Substitutions in a minibinder against a DUF2283 domain-containing protein

The target was a DUF2283 domain-containing protein from unclassified Candidatus Bathyarchaeota.

Target sequence: MAKAKVRMAINPFVAVERALAKAEGKIVAKRISFIDYDEEADVLYVKFKHSKVVDHESLDENGMILASLNEDGEVIGLIIMEASSLVK

Starting binder sequence: SLEELLEELKEFAKSREGLSRGIKLLRRIIKALSKSPPEKEIEDLKDEFEEEVEEIEEALGKLEEEFGEDIDESKSAFKFMAKMVLKKLAQ

Predicted complex (target, then binder):
Amino acid sequence: MAKAKVRMAINPFVAVERALAKAEGKIVAKRISFIDYDEEADVLYVKFKHSKVVDHESLDENGMILASLNEDGEVIGLIIMEASSLVK
Amino acid sequence: SLEELLEELKEFAKSREGLSRGIKLLRRIIKALSKSPPEKEIEDLKDEFEEEVEEIEEALGKLEEEFGEDIDESKSAFKFMAKMVLKKLAQ
Repeated sequence: MAKAKVRMAINPFVAVERALAKAEGKIVAKRISFIDYDEEADVLYVKFKHSKVVDHESLDENGMILASLNEDGEVIGLIIMEASSLVK
Repeated sequence: SLEELLEELKEFAKSREGLSRGIKLLRRIIKALSKSPPEKEIEDLKDEFEEEVEEIEEALGKLEEEFGEDIDESKSAFKFMAKMVLKKLAQ
């Protein structure tokens, strides 16, 4: 089967997998409900649950990977900076 | 340099397209600050950065009126990253 051309400039599932590995288990793998890649900023937006984002938490030392949090403190998404660097 | 990056940031918060570029620029600033730049350079930039963030947040409010919820997550990320920059500048 020929590989389909990806509309996104990067493979988002690889980027998420490698981002979770860099987070060193702070966030367990979750079912993804939405992915949007901002090519201009090189930022990958990932949602696990459709809920309002009210806060963030950095999952690594330099803010490359952010958790998005709802009012209950639940992690409902990720924001992955420099996402292209994760997929080479 | 940090000073050049801050000057670039001042240009981006005026439009939806600028918000995306501003996020990318904030990431570059955070990376630069992680390399422990001279303490004097950090002190000189702190007050200026705080003023620019306040002006940018006001501009983001106007963008939200025009574009609604479509920019909510990008706006939230921008604000969070700006706070990260302020924390690193205070070190």

Every structure and binding outcome here was predicted by computation, and none was measured.

The first round applied p.Ser20Lys/p.Arg27Lys to the binder, and the modelled interaction got much weaker. In helix 2, Ser20 had hydrogen-bonded to target Asp38, while Arg27 had bonded to the target's Asn62 backbone and formed a salt bridge with its Glu82. The variant could not be placed reliably, so neither lysine could be singled out. The starting design remained the running best.

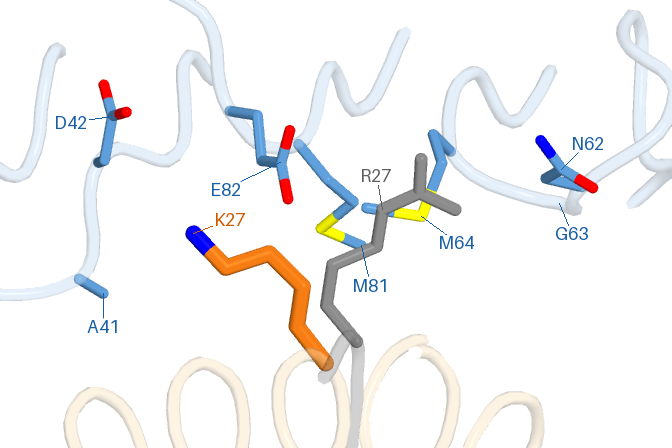
Binder p.Arg27Lys near target Asn62, Met64, Met81 and Glu82, with the old side chain gray, the new one orange and target residues blue. These views use one predicted model apiece and draw its polar contacts as dashes; the text follows the consensus of the predictions, so the two can differ.

Round 2 tried p.Arg21Ile/p.Arg27Gln, which outperformed the starting design in silico. Binder Ile21 still lay against target Glu40, without arginine's salt bridge. Binder Gln27 gave up the bridge to target Glu82 but kept the Asn62 backbone hydrogen bond and the contact with target Met64 and Met81. Those salt bridges were apparently dispensable, although the contacts did not explain the gain. Both substitutions entered the running best.

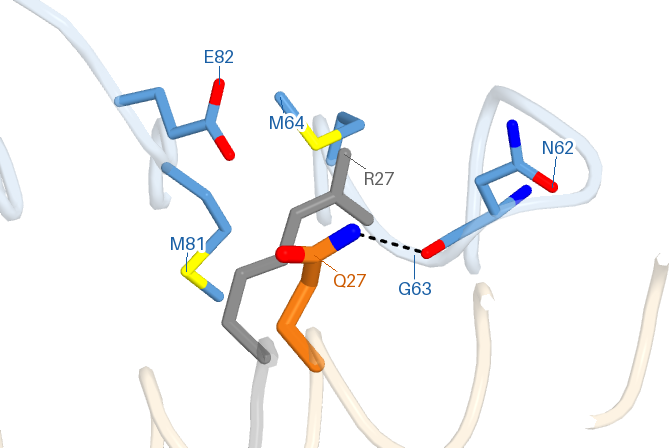
Binder p.Arg27Gln with target Asn62, Gly63, Met64, Met81 and Glu82.

In round 3, p.Lys31Arg was expected to help. In the running best, Lys31 of binder helix 2 only grazed target Asn62, whereas arginine formed a salt bridge with target Glu82. Its longer reach and broad charged tip probably suited a carboxylate that binder position 27 no longer engaged. Arg31 was carried forward.

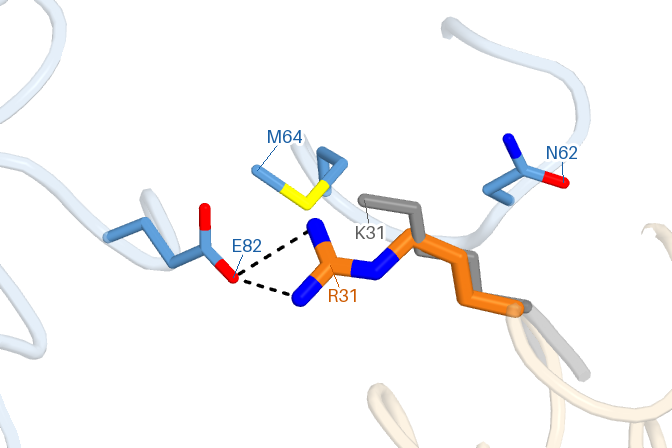
Binder p.Lys31Arg with target Asn62, Met64 and Glu82.

With p.Phe80Ser in round 4, the modelled interaction weakened sharply. Phe80, in binder helix 4, had rested across target strand residues His56, Glu57, Ser58 and Leu66. Serine reached only His56, and a hydrogen bond to it seemed a poor replacement for a ring covering that surface. In the other contacting helix, binder Ser20 also lost a hydrogen bond it had been making to target Tyr45. Phe80 stayed.

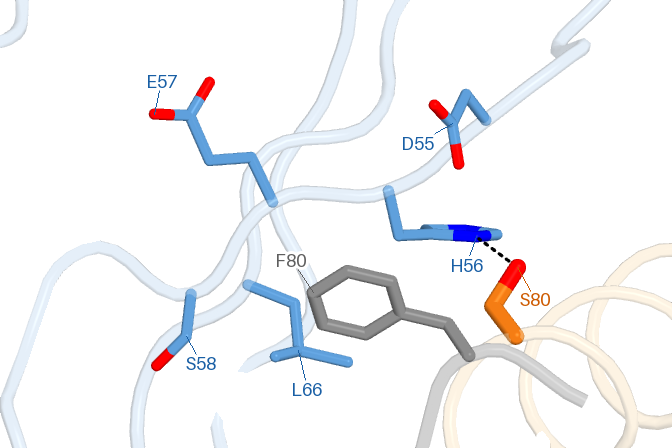
Binder p.Phe80Ser with target His56, Glu57, Ser58 and Leu66.

Round 5 combined p.Lys24Arg/p.Asp72Glu/p.Glu73Pro and underperformed badly in silico. Glu73 of binder helix 4 had made a salt bridge with target Lys47, hydrogen-bonded to Ser68 and leaned on Val53 and Ile79. Proline, which has no charge and can distort a helix, met only target Tyr45. Binder position 24 traded contact with target Ala41 for a hydrogen bond to the Glu40 backbone, and position 72 remained marginal. Losing Glu73 was a plausible but unisolated cause, and nothing was kept.

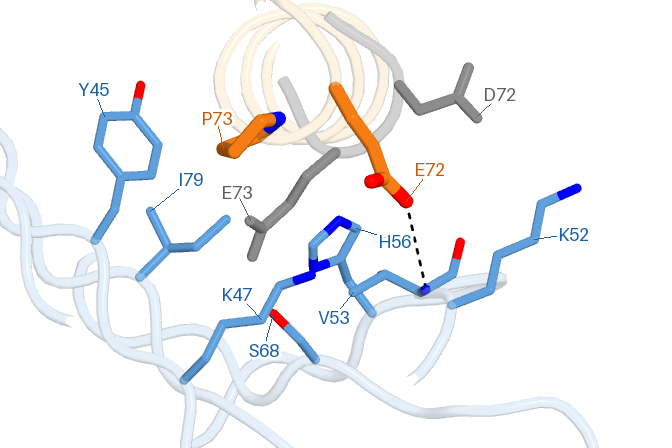
Binder p.Asp72Glu/p.Glu73Pro with target Tyr45, Lys47, Lys52, Val53, Ser68 and Ile79.

Round 6 tested p.Met84Tyr, which was expected to hurt considerably. Met84 in binder helix 4 had sat against target Ser58 and Gly63. Tyrosine lay against the Asn62 and Gly63 loop instead, and the binder shifted, costing its Ser20 the hydrogen bond to target Tyr45. The rigid ring may have been too bulky for a spot that accommodated flexible methionine, so Met84 was retained.

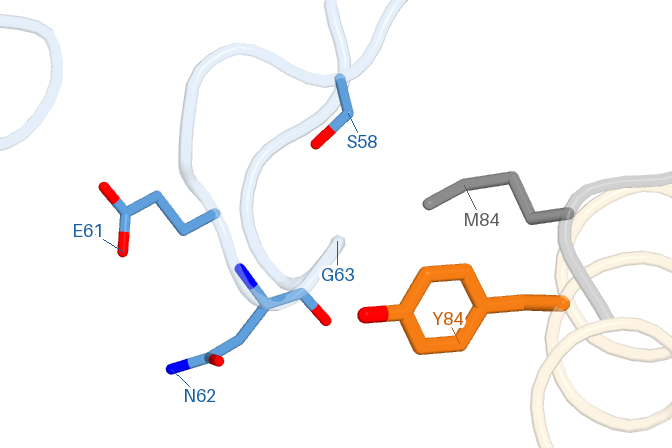
Binder p.Met84Tyr with target Ser58, Glu61, Asn62 and Gly63.

Round 7 took p.Lys24Arg alone, and it underperformed the running best in silico. This helix 2 side chain left target Ala41 and formed a salt bridge with target Glu82. Binder Arg31 already paired with Glu82, so another arginine may have added little, but the contacts did not settle why the design fell back. It was set aside.

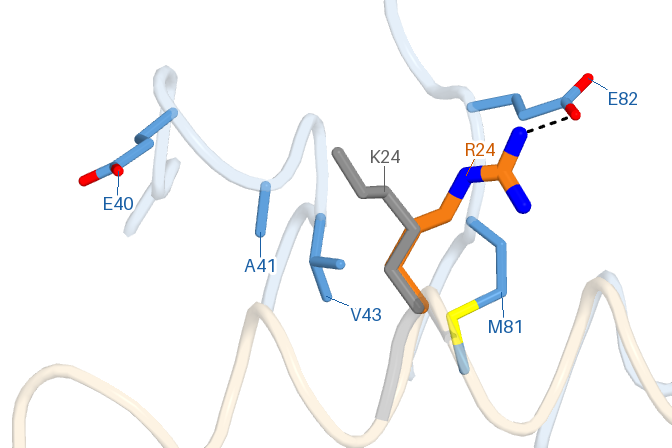
Binder p.Lys24Arg with target Glu40, Ala41, Val43 and Glu82.

In round 8, p.Glu73Pro/p.Ser74Lys/p.Phe80Gln made the modelled interaction far weaker. Binder Pro73 again touched only target Tyr45, and binder Gln80 held target His56 and Leu66 but lost Glu57 and Ser58. Binder position 74, formerly just brushing target Tyr45, gained a salt bridge with target Asp38. The binder shifted, and the new charge pair evidently did not offset the losses. The running best was unchanged.

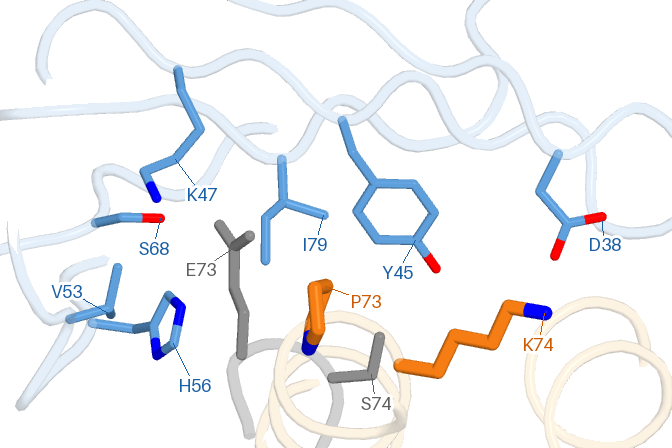
Binder p.Glu73Pro/p.Ser74Lys with target Asp38, Tyr45, Lys47, Val53 and Ser68.

Round 9 brought p.Lys24Arg/p.Ser34Gln/p.Glu73Pro, a set expected to hurt greatly. Ser34 in binder helix 2 had hydrogen-bonded to target Asn62, and binder Glu73 had paired with target Lys47. No dependable binding arrangement emerged, so the effect of the longer glutamine could not be separated from the rest. All three were dropped.

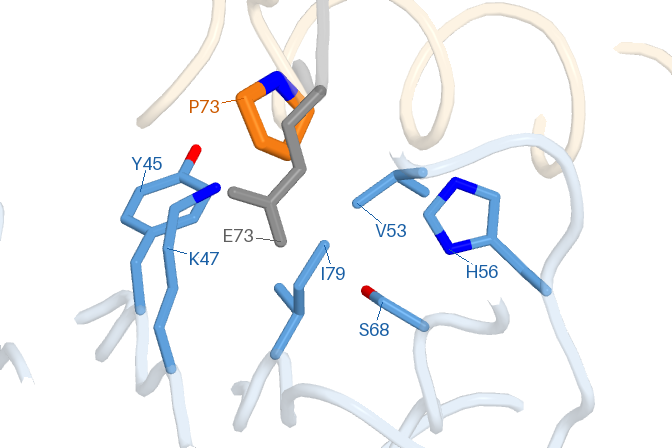
Binder p.Glu73Pro, overlaid on the earlier design's pose, with target Lys47, Val53, Ser68 and Ile79.

Round 10 paired p.Glu73Pro/p.Phe80Gln and fell far short of the running best in silico. It removed both the binder's charge partner for target Lys47 and its ring over target His56 and Leu66. The prediction found no trustworthy placement, perhaps because helix 4 had lost its grip at both sites. Neither substitution was kept.

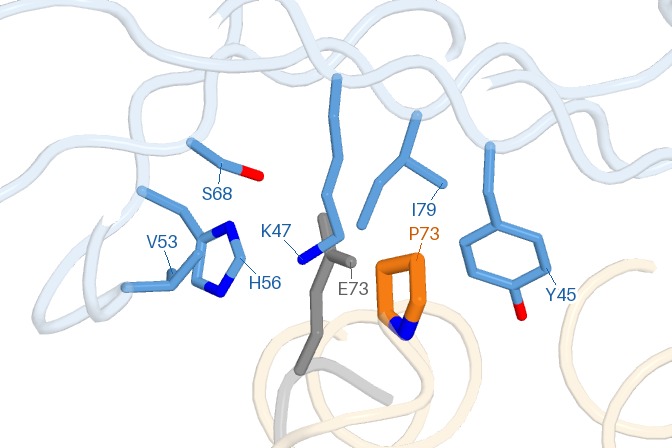
Binder p.Glu73Pro, superimposed on the earlier design's pose, with target Tyr45, Lys47, His56 and Ser68.

The modelled interaction under p.Phe80Val/p.Met81Leu, in round 11, got much weaker. Binder Val80 reached target His56 and Leu66 but not Glu57 or Ser58. Next to it, binder Leu81 kept contact with the target's own Met81 but lost target Gly63 and Leu66. Both replacements were hydrophobic, suggesting that reach and shape mattered as well as nonpolar character. The pair was discarded.

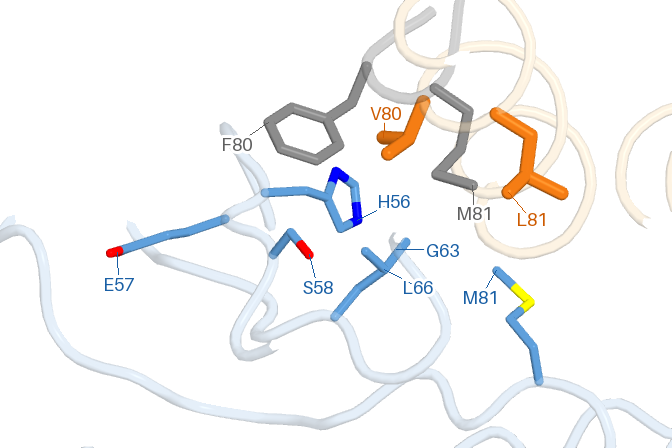
Binder p.Phe80Val/p.Met81Leu with target His56, Glu57, Ser58, Gly63, Leu66 and Met81.

Round 12 tried p.Lys24Arg/p.Glu73Pro/p.Phe80Gln, which also underperformed heavily in silico. As in round 10, binder Glu73 and Phe80 were both gone and the complex could not be modelled with confidence. Adding binder Arg24 brought no rescue, and the running best stood.

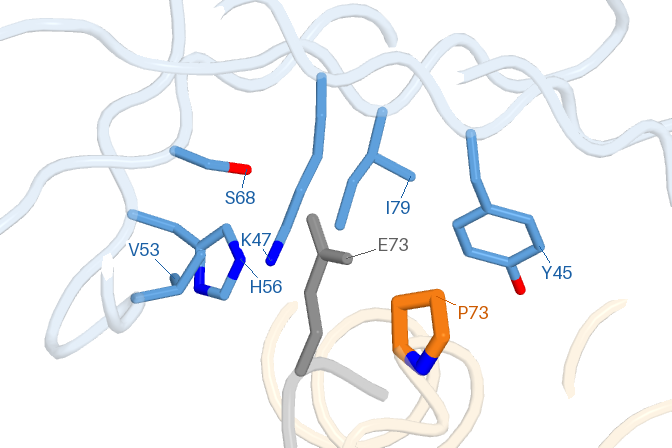
Binder p.Glu73Pro with target Tyr45, Lys47, Val53, Ser68 and Ile79.

In round 13, p.Glu17Leu/p.Gln27Met was expected to hurt severely. Binder loop residue Glu17 had hardly touched target Asp38, and leucine found no lasting partner. Binder Met27 lay against target Met64, Met81 and Glu82, but could not donate the hydrogen bond to the Asn62 backbone that arginine and glutamine had both made. That bond may have mattered, although the leucine could have shared the blame. Neither was adopted.

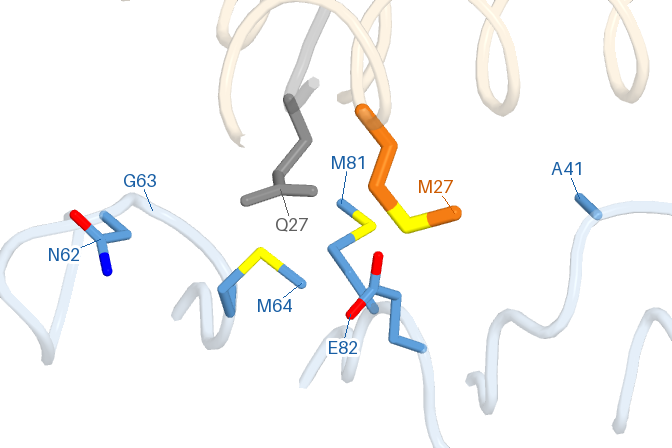
Binder p.Gln27Met with target Asn62, Met64, Met81 and Glu82.

Round 14 introduced p.Ser20Glu/p.Arg31Lys/p.Met81Phe, and the modelled interaction became far weaker. The binder adopted a different pose. Its Ser20 had hydrogen-bonded to target Asp38 and Tyr45, whereas Glu20 made no stable contact, possibly because it was larger and repelled by Asp38. Binder position 31 left target Glu82 for the Glu40 backbone and Ala41, and binder Phe81 kept target Leu66 and Met81 but lost Gly63. None of these was carried forward.

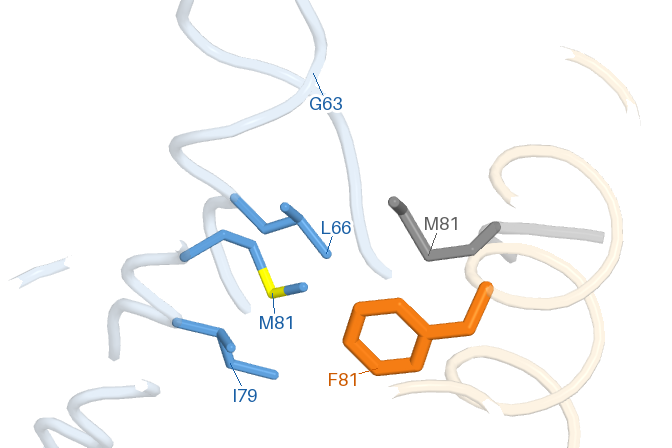
Binder p.Met81Phe with target Gly63, Leu66, Ile79 and Met81.

Round 15 combined p.Glu17Arg/p.Lys24Arg/p.Ile42Ala and outperformed the running best in silico. Binder Arg17 formed a salt bridge with target Glu40, replacing an acid that had sat near the target's acidic Asp38 and Glu40. Binder Arg24 bridged to target Glu82 and lay against Val43, while position 42, in helix 3, had no steady contact before or after. Since Arg24 alone had underperformed, the gain presumably depended on its companions, with the charge reversal an appealing but unproven explanation. All three joined the running best.

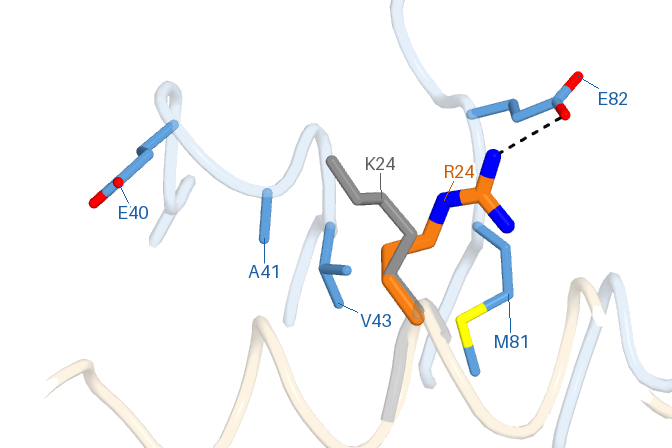
Binder p.Lys24Arg with target Glu40, Ala41, Val43, Met81 and Glu82.

Round 16 tested p.Leu25Ile/p.Phe80Gln, expected to hurt substantially. Position 25 in binder helix 2 made no persistent target contact with either side chain. Binder Gln80 again missed target Glu57 and Ser58, and the binder shifted, loosening its Ser20 from target Asp38 and Tyr45. The missing ring was the likelier cause, given round 4, and both substitutions were dropped.

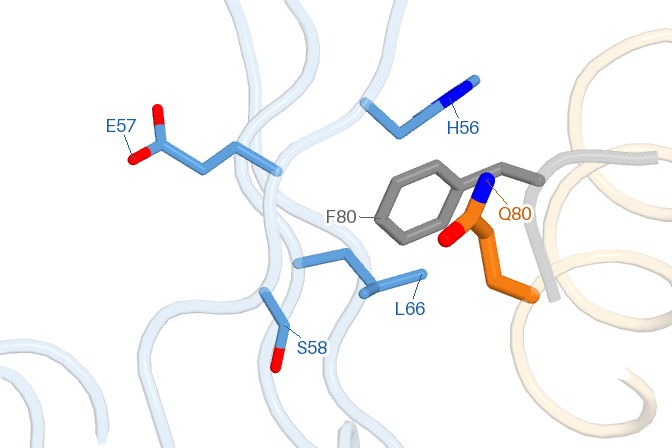
Binder p.Phe80Gln with target His56, Glu57, Ser58 and Leu66.

The best design overall came from round 15 and carried p.Glu17Arg/p.Arg21Ile/p.Lys24Arg/p.Arg27Gln/p.Lys31Arg/p.Ile42Ala. It far outperformed the starting design in silico, with a confidently predicted interface.

Final binder sequence: SLEELLEELKEFAKSRRGLSIGIRLLQRIIRALSKSPPEKEAEDLKDEFEEEVEEIEEALGKLEEEFGEDIDESKSAFKFMAKMVLKKLAQ

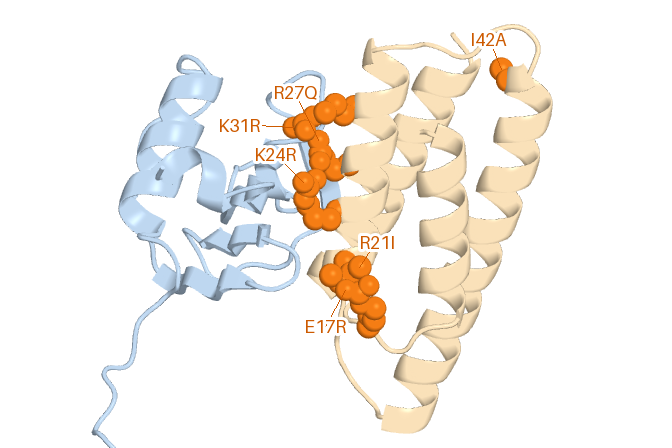
The whole final complex, with the target pale blue, the binder pale orange and side chains that differ from the start shown as orange spheres.

Along binder helix 2 and its preceding loop, the predictions favored arginine at 31 for target Glu82 and a small hydroxyl side chain at 20 for target Asp38 and Tyr45. They favored a hydrogen-bond donor such as glutamine at 27 for the target's Asn62 backbone, and accepted isoleucine at 21. Arginines at 17 and 24, facing target Glu40 and Glu82, were supported only in combination with Ala42.

Along binder helix 4, they favored phenylalanine at 80 over target His56, Glu57, Ser58 and Leu66, flexible methionines at 81 and 84, and glutamate at 73 for target Lys47 and Ser68. They argued most directly against shrinking binder Phe80 to serine or putting tyrosine at 84. Proline at 73, glutamine or valine at 80, and long charged side chains at 20 also looked worth avoiding, though each was tested only alongside other substitutions.